The surface this nanobody covers is a patch of loops and neighbouring helices on a CoA-binding domain-containing protein from Bacteroidota. It mixes tyrosines and aliphatic side chains with arginines and lysines.

Target sequence: MMKKTLVLGASDNPARYSYLAIKKLVAHQHPVVAVGRKNTKVGDINIYKDHVAEGGIDTVTLYLNPKNQVEYYDYILNLKPKRIIFNPGTENDHLIAKAKENNIETIIGCTLVMLSTGQY

Starting nanobody: EVQLVESGGGVVQPGGSLRLSCAASGFTFSNYLMSWVRQAPGKGPEWVSSIFGNSGDTEYADSVKGRFTISRDNSKNTLYLQMNSLRPEDTALYYCAREAPFELDEPSKSSQGTLVTVSS

Folding the sequences together gives this model.
Amino acid sequence: MMKKTLVLGASDNPARYSYLAIKKLVAHQHPVVAVGRKNTKVGDINIYKDHVAEGGIDTVTLYLNPKNQVEYYDYILNLKPKRIIFNPGTENDHLIAKAKENNIETIIGCTLVMLSTGQY
Amino acid sequence: EVQLVESGGGVVQPGGSLRLSCAASGFTFSNYLMSWVRQAPGKGPEWVSSIFGNSGDTEYADSVKGRFTISRDNSKNTLYLQMNSLRPEDTALYYCAREAPFELDEPSKSSQGTLVTVSS
Repeated sequence: MMKKTLVLGASDNPARYSYLAIKKLVAHQHPVVAVGRKNTKVGDINIYKDHVAEGGIDTVTLYLNPKNQVEYYDYILNLKPKRIIFNPGTENDHLIAKAKENNIETIIGCTLVMLSTGQY
Repeated sequence: EVQLVESGGGVVQPGGSLRLSCAASGFTFSNYLMSWVRQAPGKGPEWVSSIFGNSGDTEYADSVKGRFTISRDNSKNTLYLQMNSLRPEDTALYYCAREAPFELDEPSKSSQGTLVTVSS
């Protein structure tokens, strides 16, 4: 089942977790919206510097440390995703609490592992 | 202090094999994505392969898939690259990198590099 996914903290550098996540999400046929620090691309997926207003986001996968998540709290919550995945190093008790208050599922896990094991 | 020290480079005939090692210290090795990067004469850096912490997930550049195998031993804080079926175009300075997990971090802490020459 396709799960439209926002990759937050996206990068066009192939040695970044978010680059690999975009590639694997596309390979598993999930629609991808990517937001990062600069306008660029990974394959056919544009990475936007702006907080693009995209409807129908099922999953937000975080590739930002907790300090860098702060500027995105309102953006993430206003998207009303079904779930947020906190990849290793992104765990954020404050955002987890806010997500819970807004009935958003929180997953502490690795998006790349979930994709390769069929747990996504 | 973060240190990465590589070894195993040298001259090898086409079709031959080499195994590179990268010894890490000064950080919690198992927490970091580690990469091999190469730079051929007159060219920019080319990402070769990455391996995720304890998950063991790997990614490879298309140019090396099926020939190179990245691995790590977290108990010895050591990263490896097994290079088989070497070709002249694999000639490059190879270095390992501790990748910042996310875009805002500095590009990496890198080793100085070990030269691999594939030549008759």

Nothing here is measured in a lab: the structures are predictions, and each effect is judged from the modelled interface. Numbering is sequential along each chain, with no antibody scheme applied.

## Mutant 1: E99F

E99F leaves predicted binding essentially unchanged. It trades a negative charge in CDR3 for an aromatic ring, but neither version docks convincingly, so there are no reliable contacts to compare. The start remains the running best.

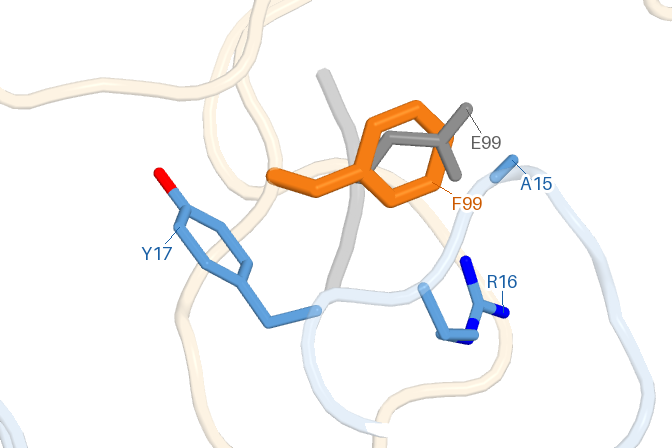
E99F beside target Ala15, Arg16 and Tyr17, with the old side chain gray, the new one orange and target residues blue. Only one of the repeated predictions is pictured each time, with dashes for its possible hydrogen bonds; some don't hold up in repeat predictions, and the text doesn't count them.

## Mutant 2: E103D

E103D is predicted to impair binding and is dropped. Aspartate keeps the charge on a shorter side chain, but with both poses uncertain, contacts cannot explain the loss.

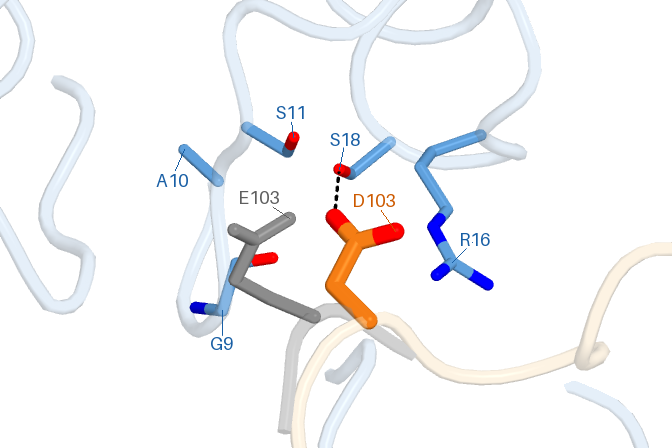
E103D near target Gly9, Ser11 and Arg16.

## Mutant 3: L33I

L33I outperforms the start in silico and becomes the running best. The nanobody now has a credible pose, with its Ile33 in CDR1 resting against target Ala15, Arg16 and Tyr17. Isoleucine branches closer to the backbone than leucine, which may suit this arrangement of loops, though there is no dependable leucine pose for comparison.

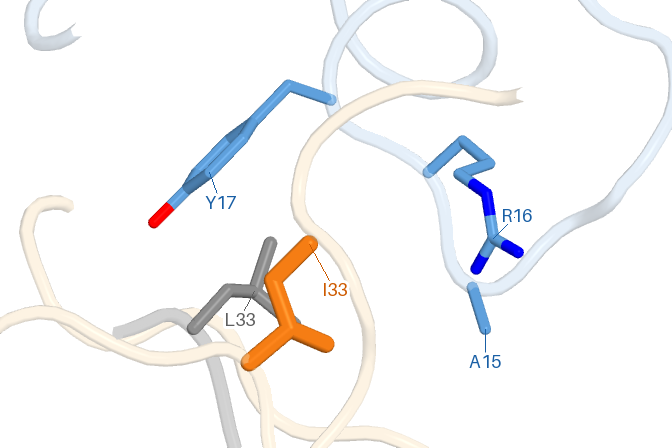
L33I with target Ala15, Arg16 and Tyr17.

## Mutant 4: S35L/N54W/S55L

With S35L/N54W/S55L, predicted affinity is much lower. The original binder residues only graze the target: Ser35 at Ala15, Asn54 at Tyr17, Pro88, Cys110 and Val113, and Ser55 at Leu20. Making all three larger and hydrophobic leaves the pose uncertain. Crowding is plausible, but no single replacement can be blamed.

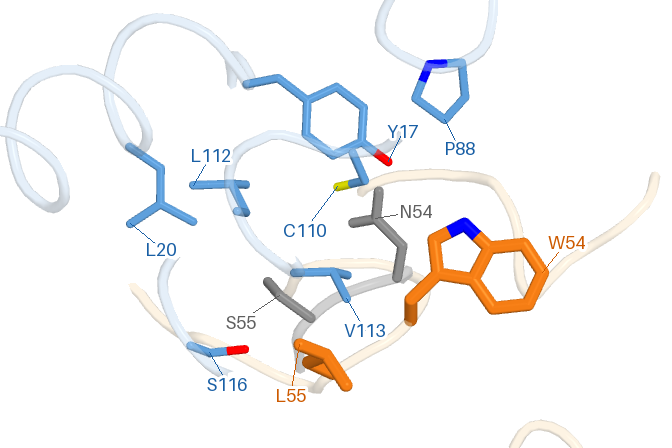
N54W/S55L laid onto the earlier pose, near target Tyr17, Leu20, Pro88 and Val113.

## Mutant 5: P101F

P101F is predicted to be very damaging. Binder Pro101 lies against target Tyr17, whereas the mutant has no reliable placement. Phenylalanine removes proline's backbone restraint and puts a large ring next to binder Phe102, which this version of CDR3 may not accommodate.

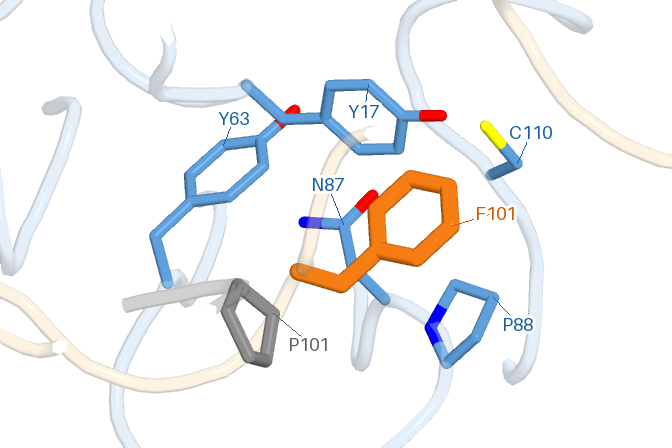
P101F among target Tyr17, Tyr63, Asn87, Pro88 and Cys110.

## Mutant 6: S50D

S50D underperforms badly in silico. Binder Ser50 sits against target Ala15, and with aspartate the docking becomes uncertain. A likely reason is the cost of stripping water from a carboxylate beside a methyl group that cannot compensate it.

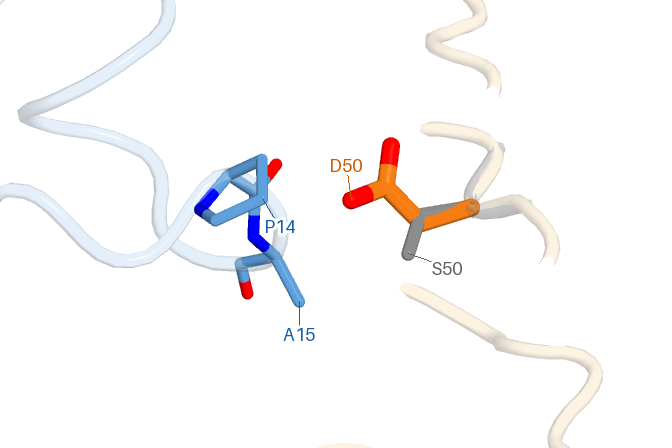
S50D laid onto the earlier pose, beside target Pro14 and Ala15.

## Mutant 7: A100F

A100F is predicted to impair binding severely. Binder Ala100 makes a backbone hydrogen bond to target Arg16, and the mutant loses the defined pose. A larger side chain adds nothing to that bond and may push the loop out of position.

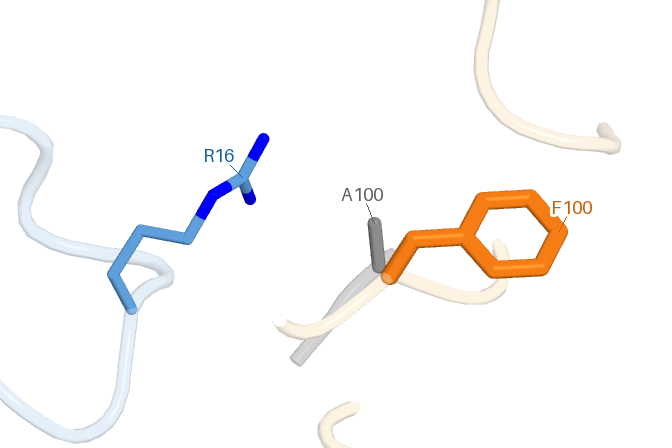
A100F laid onto the earlier pose, next to target Arg16.

## Mutant 8: I33L/P101F/F102A

Predicted affinity is higher with I33L/P101F/F102A, and all three replacements enter the running best. Previously, binder Pro101 touched target Tyr17, while binder Phe102 covered target Tyr63, Leu64, Asn65, Gly89 and Thr90. Now the ring sits one position earlier, and Phe101 reaches target Tyr17, Tyr63, Asn87, Pro88 and Cys110. Binder Ala102 retains target Leu64 and Asn65 and adds a backbone hydrogen bond to Arg16.

The restored binder Leu33 gives up target Ala15, stays against Arg16 and Tyr17, and gains a backbone hydrogen bond to Tyr17. Elsewhere, binder Asn31, Trp47 and Glu59 pick up target Val113, Ala15 and Pro14 respectively. Binder Asn31 loses its backbone bond to target Tyr17, and binder Glu99 leaves target Ala15.

Since P101F alone is predicted to be damaging, context evidently matters. Shrinking the neighbouring residue may make room for the new ring, but this mutant does not separate the three contributions.

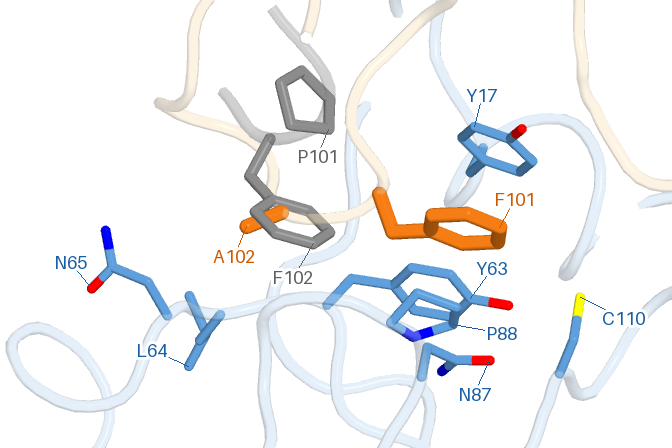
P101F/F102A with target Tyr17, Tyr63, Leu64, Asn65 and Pro88.

## Mutant 9: L33I

On this background, L33I underperforms by a wide margin in silico. Isoleucine keeps the backbone bond and packing with target Tyr17 but loses Arg16. Binder Ser50 gains target Ala15, while binder Asn31, Phe52 and Asp57 lose target Val113, Tyr17 and Leu20 respectively. The same replacement helped the starting sequence, so the preferred shape here appears to depend on CDR3.

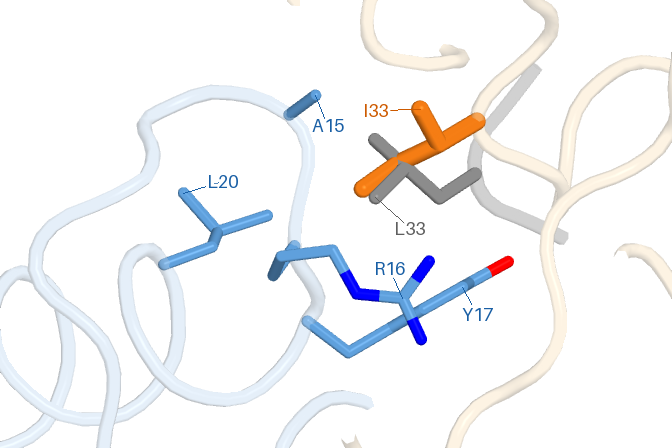
L33I near target Ala15, Arg16, Tyr17 and Leu20.

## Mutant 10: L33V

L33V gives a far lower predicted affinity. Valine also holds target Tyr17 and loses Arg16. Binder Ser50 again gains target Ala15, but binder Asn31 leaves target Val113, and binder Phe52 comes off target Tyr17 and Leu112. Both beta-branched residues fare poorly here, suggesting that leucine's more distant branch fits better and helps seat its neighbours.

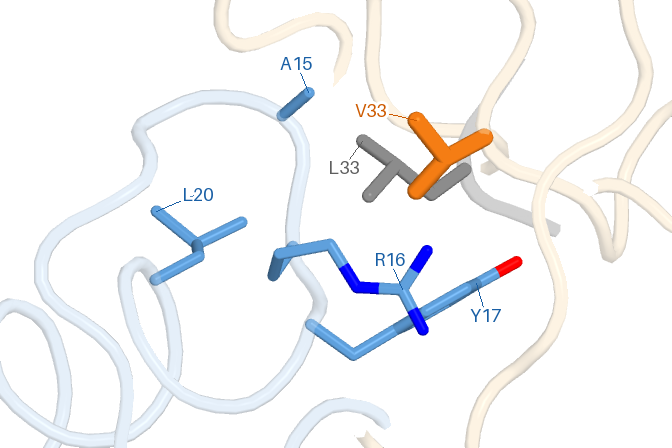
L33V near target Ala15, Arg16, Tyr17 and Leu20.

## Mutant 11: N31D

N31D is predicted to be advantageous and is carried forward. Binder Asn31 rests on target Val113, whereas aspartate only brushes target Tyr17, so direct contacts do not explain the gain. An extra negative charge may complement this basic patch at longer range.

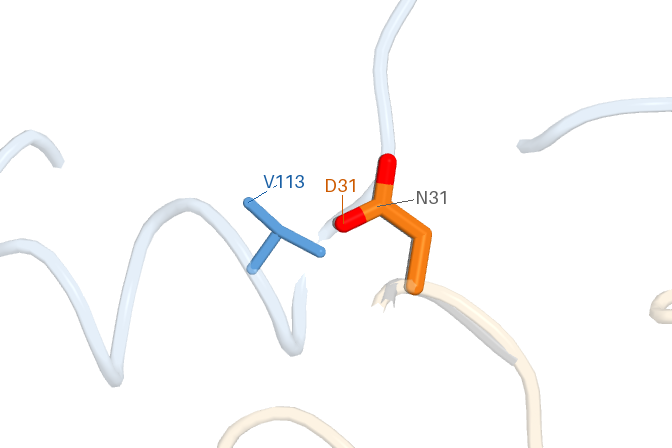
N31D with target Val113.

## Mutant 12: E59G

For E59G, predicted affinity is sharply lower. Binder Glu59 lies along target Pro14 and Tyr19 and forms a salt bridge with Lys23. Glycine offers neither packing nor charge and loosens the backbone, any of which could explain why the mutant no longer docks reliably.

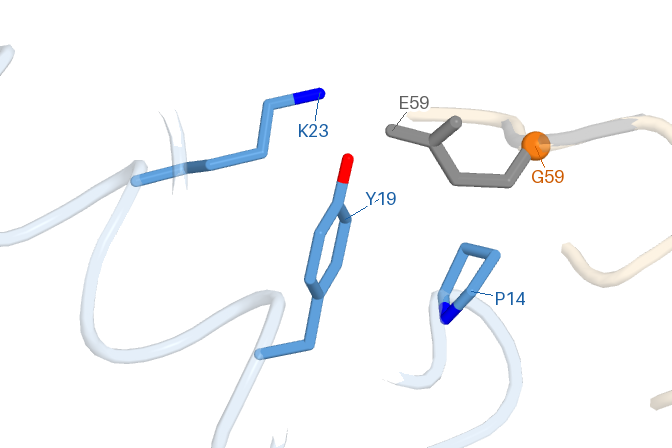
E59G laid onto the earlier pose, with target Pro14, Tyr19 and Lys23.

## Mutant 13: L104S

L104S is predicted to be tolerated, with no clear gain, so the running best keeps leucine. Binder Leu104 leans on target Arg37, while serine instead hydrogen-bonds to target Asn68. The polar contact seems roughly to offset the lost packing.

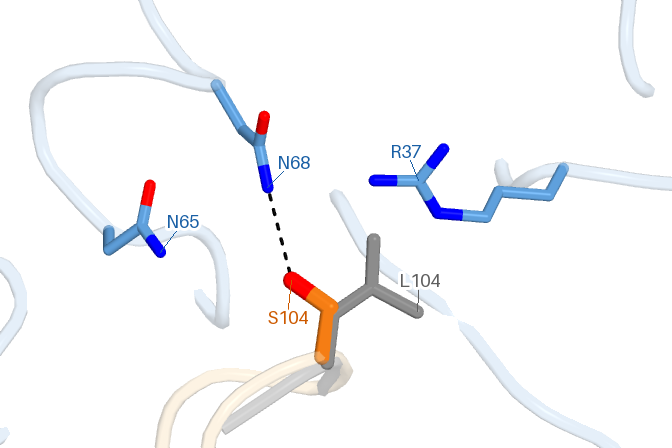
L104S with target Arg37, Asn65 and Asn68.

## Mutant 14: L33I

With binder Asp31 now present, L33I is again predicted to be highly damaging. Isoleucine keeps target Tyr17 and reaches Leu20 but loses Arg16, while binder Phe52 and Asp57 lose target Tyr17 and Leu20 respectively. These recurring losses suggest that beta branching disturbs the surrounding packing.

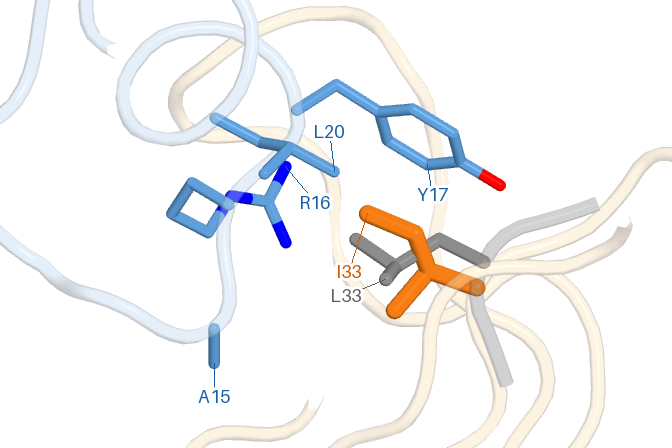
L33I alongside target Ala15, Arg16, Tyr17 and Leu20.

## Mutant 15: F52I

F52I strongly underperforms the running best in silico. Binder Phe52, in CDR2, spans target Tyr17, Leu20 and Leu112, whereas isoleucine reaches only Leu20. That target leucine also gains a contact from binder Leu33 and loses one from binder Asp57. The smaller side chain apparently cannot bridge this hydrophobic patch.

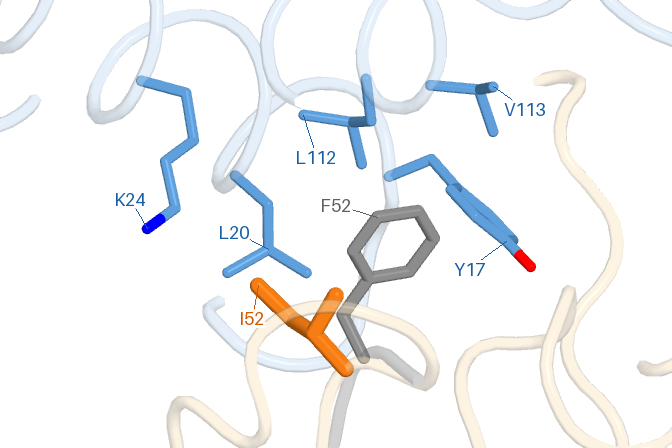
F52I facing target Tyr17, Leu20 and Leu112.

## Mutant 16: S55G

S55G is predicted to improve binding and joins the running best. Binder Ser55 only skims target Lys24, glycine makes no lasting contact, and binder Glu103 loses a hydrogen bond to target Ser11. The contacts therefore do not account for the benefit. Glycine may let the CDR2 turn adopt a less strained backbone.

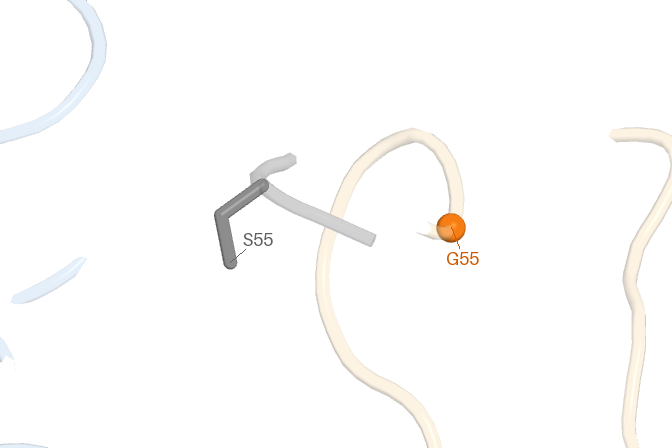
S55G with the old binder laid onto the new pose and no target residue close enough to draw.

## Mutant 17: E103R

E103R is predicted to impair binding greatly. Binder Glu103 nestles against target Gly9 and Arg37, makes a backbone hydrogen bond to Arg16, and pairs backbone to backbone with Tyr63. Arginine leaves no trustworthy pose, plausibly because it brings bulk and positive charge near two target arginines. Aspartate also underperformed on the starting background, so length may matter alongside charge.

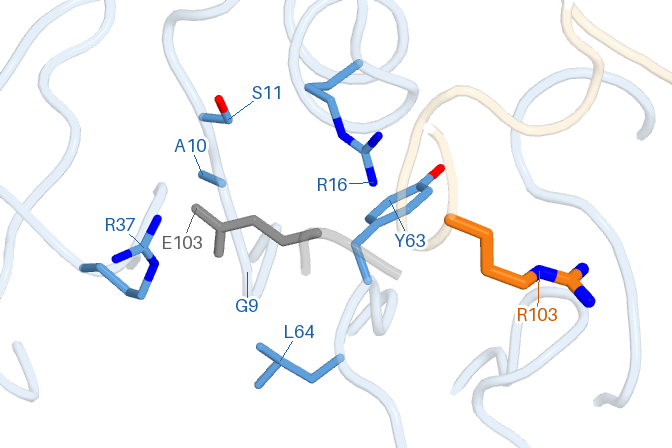
E103R laid onto the earlier pose, among target Gly9, Arg16, Arg37 and Tyr63.

## Mutant 18: F52L

With F52L, predicted affinity is far lower. Leucine keeps target Leu20 and Leu112 but misses Tyr17. Binder Leu33 gains target Leu20 and binder Glu103 regains its bond to target Ser11, while binder Asp57 and Phe101 lose target Leu20 and Tyr63 respectively. Both aliphatic replacements at position 52 lose target Tyr17, which points to a need for the ring's reach and flat face.

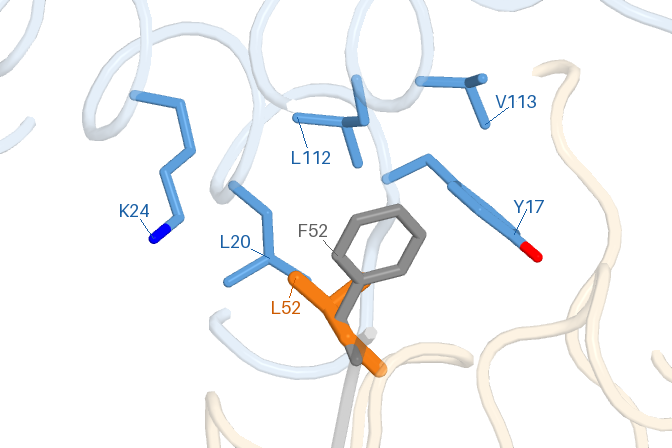
F52L facing target Tyr17, Leu20 and Leu112.

## The overall best

Mutant 16 is the overall best and far outperforms the start in silico, with a confidently modelled interface. It carries N31D/S55G/P101F/F102A, with position 33 back at its original leucine.

Final nanobody: EVQLVESGGGVVQPGGSLRLSCAASGFTFSDYLMSWVRQAPGKGPEWVSSIFGNGGDTEYADSVKGRFTISRDNSKNTLYLQMNSLRPEDTALYYCAREAFAELDEPSKSSQGTLVTVSS

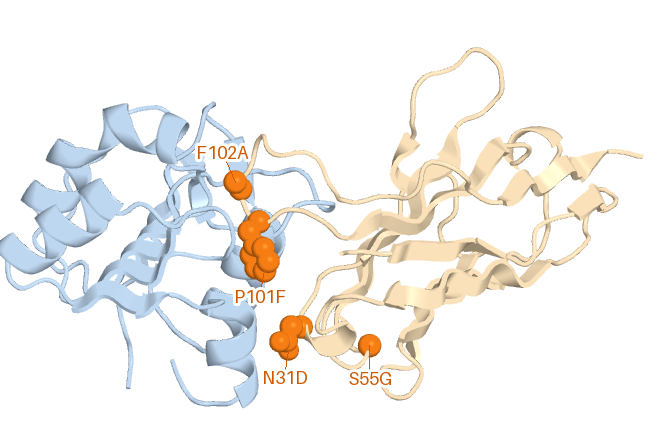
The final complex, with the target pale blue, the binder pale orange and side chains that differ from the start as orange spheres.

The predictions favor a hydrophobic cluster around target Tyr17, built from binder Leu33, Phe52 and Phe101, with a small residue at 102 accompanying the ring at 101. Target Arg16 is held by backbone hydrogen bonds from binder Ala100, Ala102 and Glu103 and a salt bridge from binder Glu99.

Around that core they favor acidic side chains: binder Asp57 pairs with target Lys24, binder Glu59 with target Lys23, and binder Glu103 lies against target Arg37. Aspartate at binder position 31 and glycine at 55 are preferred despite little direct contact, and 104 accepts leucine or serine.

On the binder, they argue against beta branching at 33 once Phe101 and Ala102 are in place, aliphatic residues at 52, aspartate at 50, a bulky ring at 100, enlarging 35, 54 and 55 together, and giving up the glutamate at 59 or 103.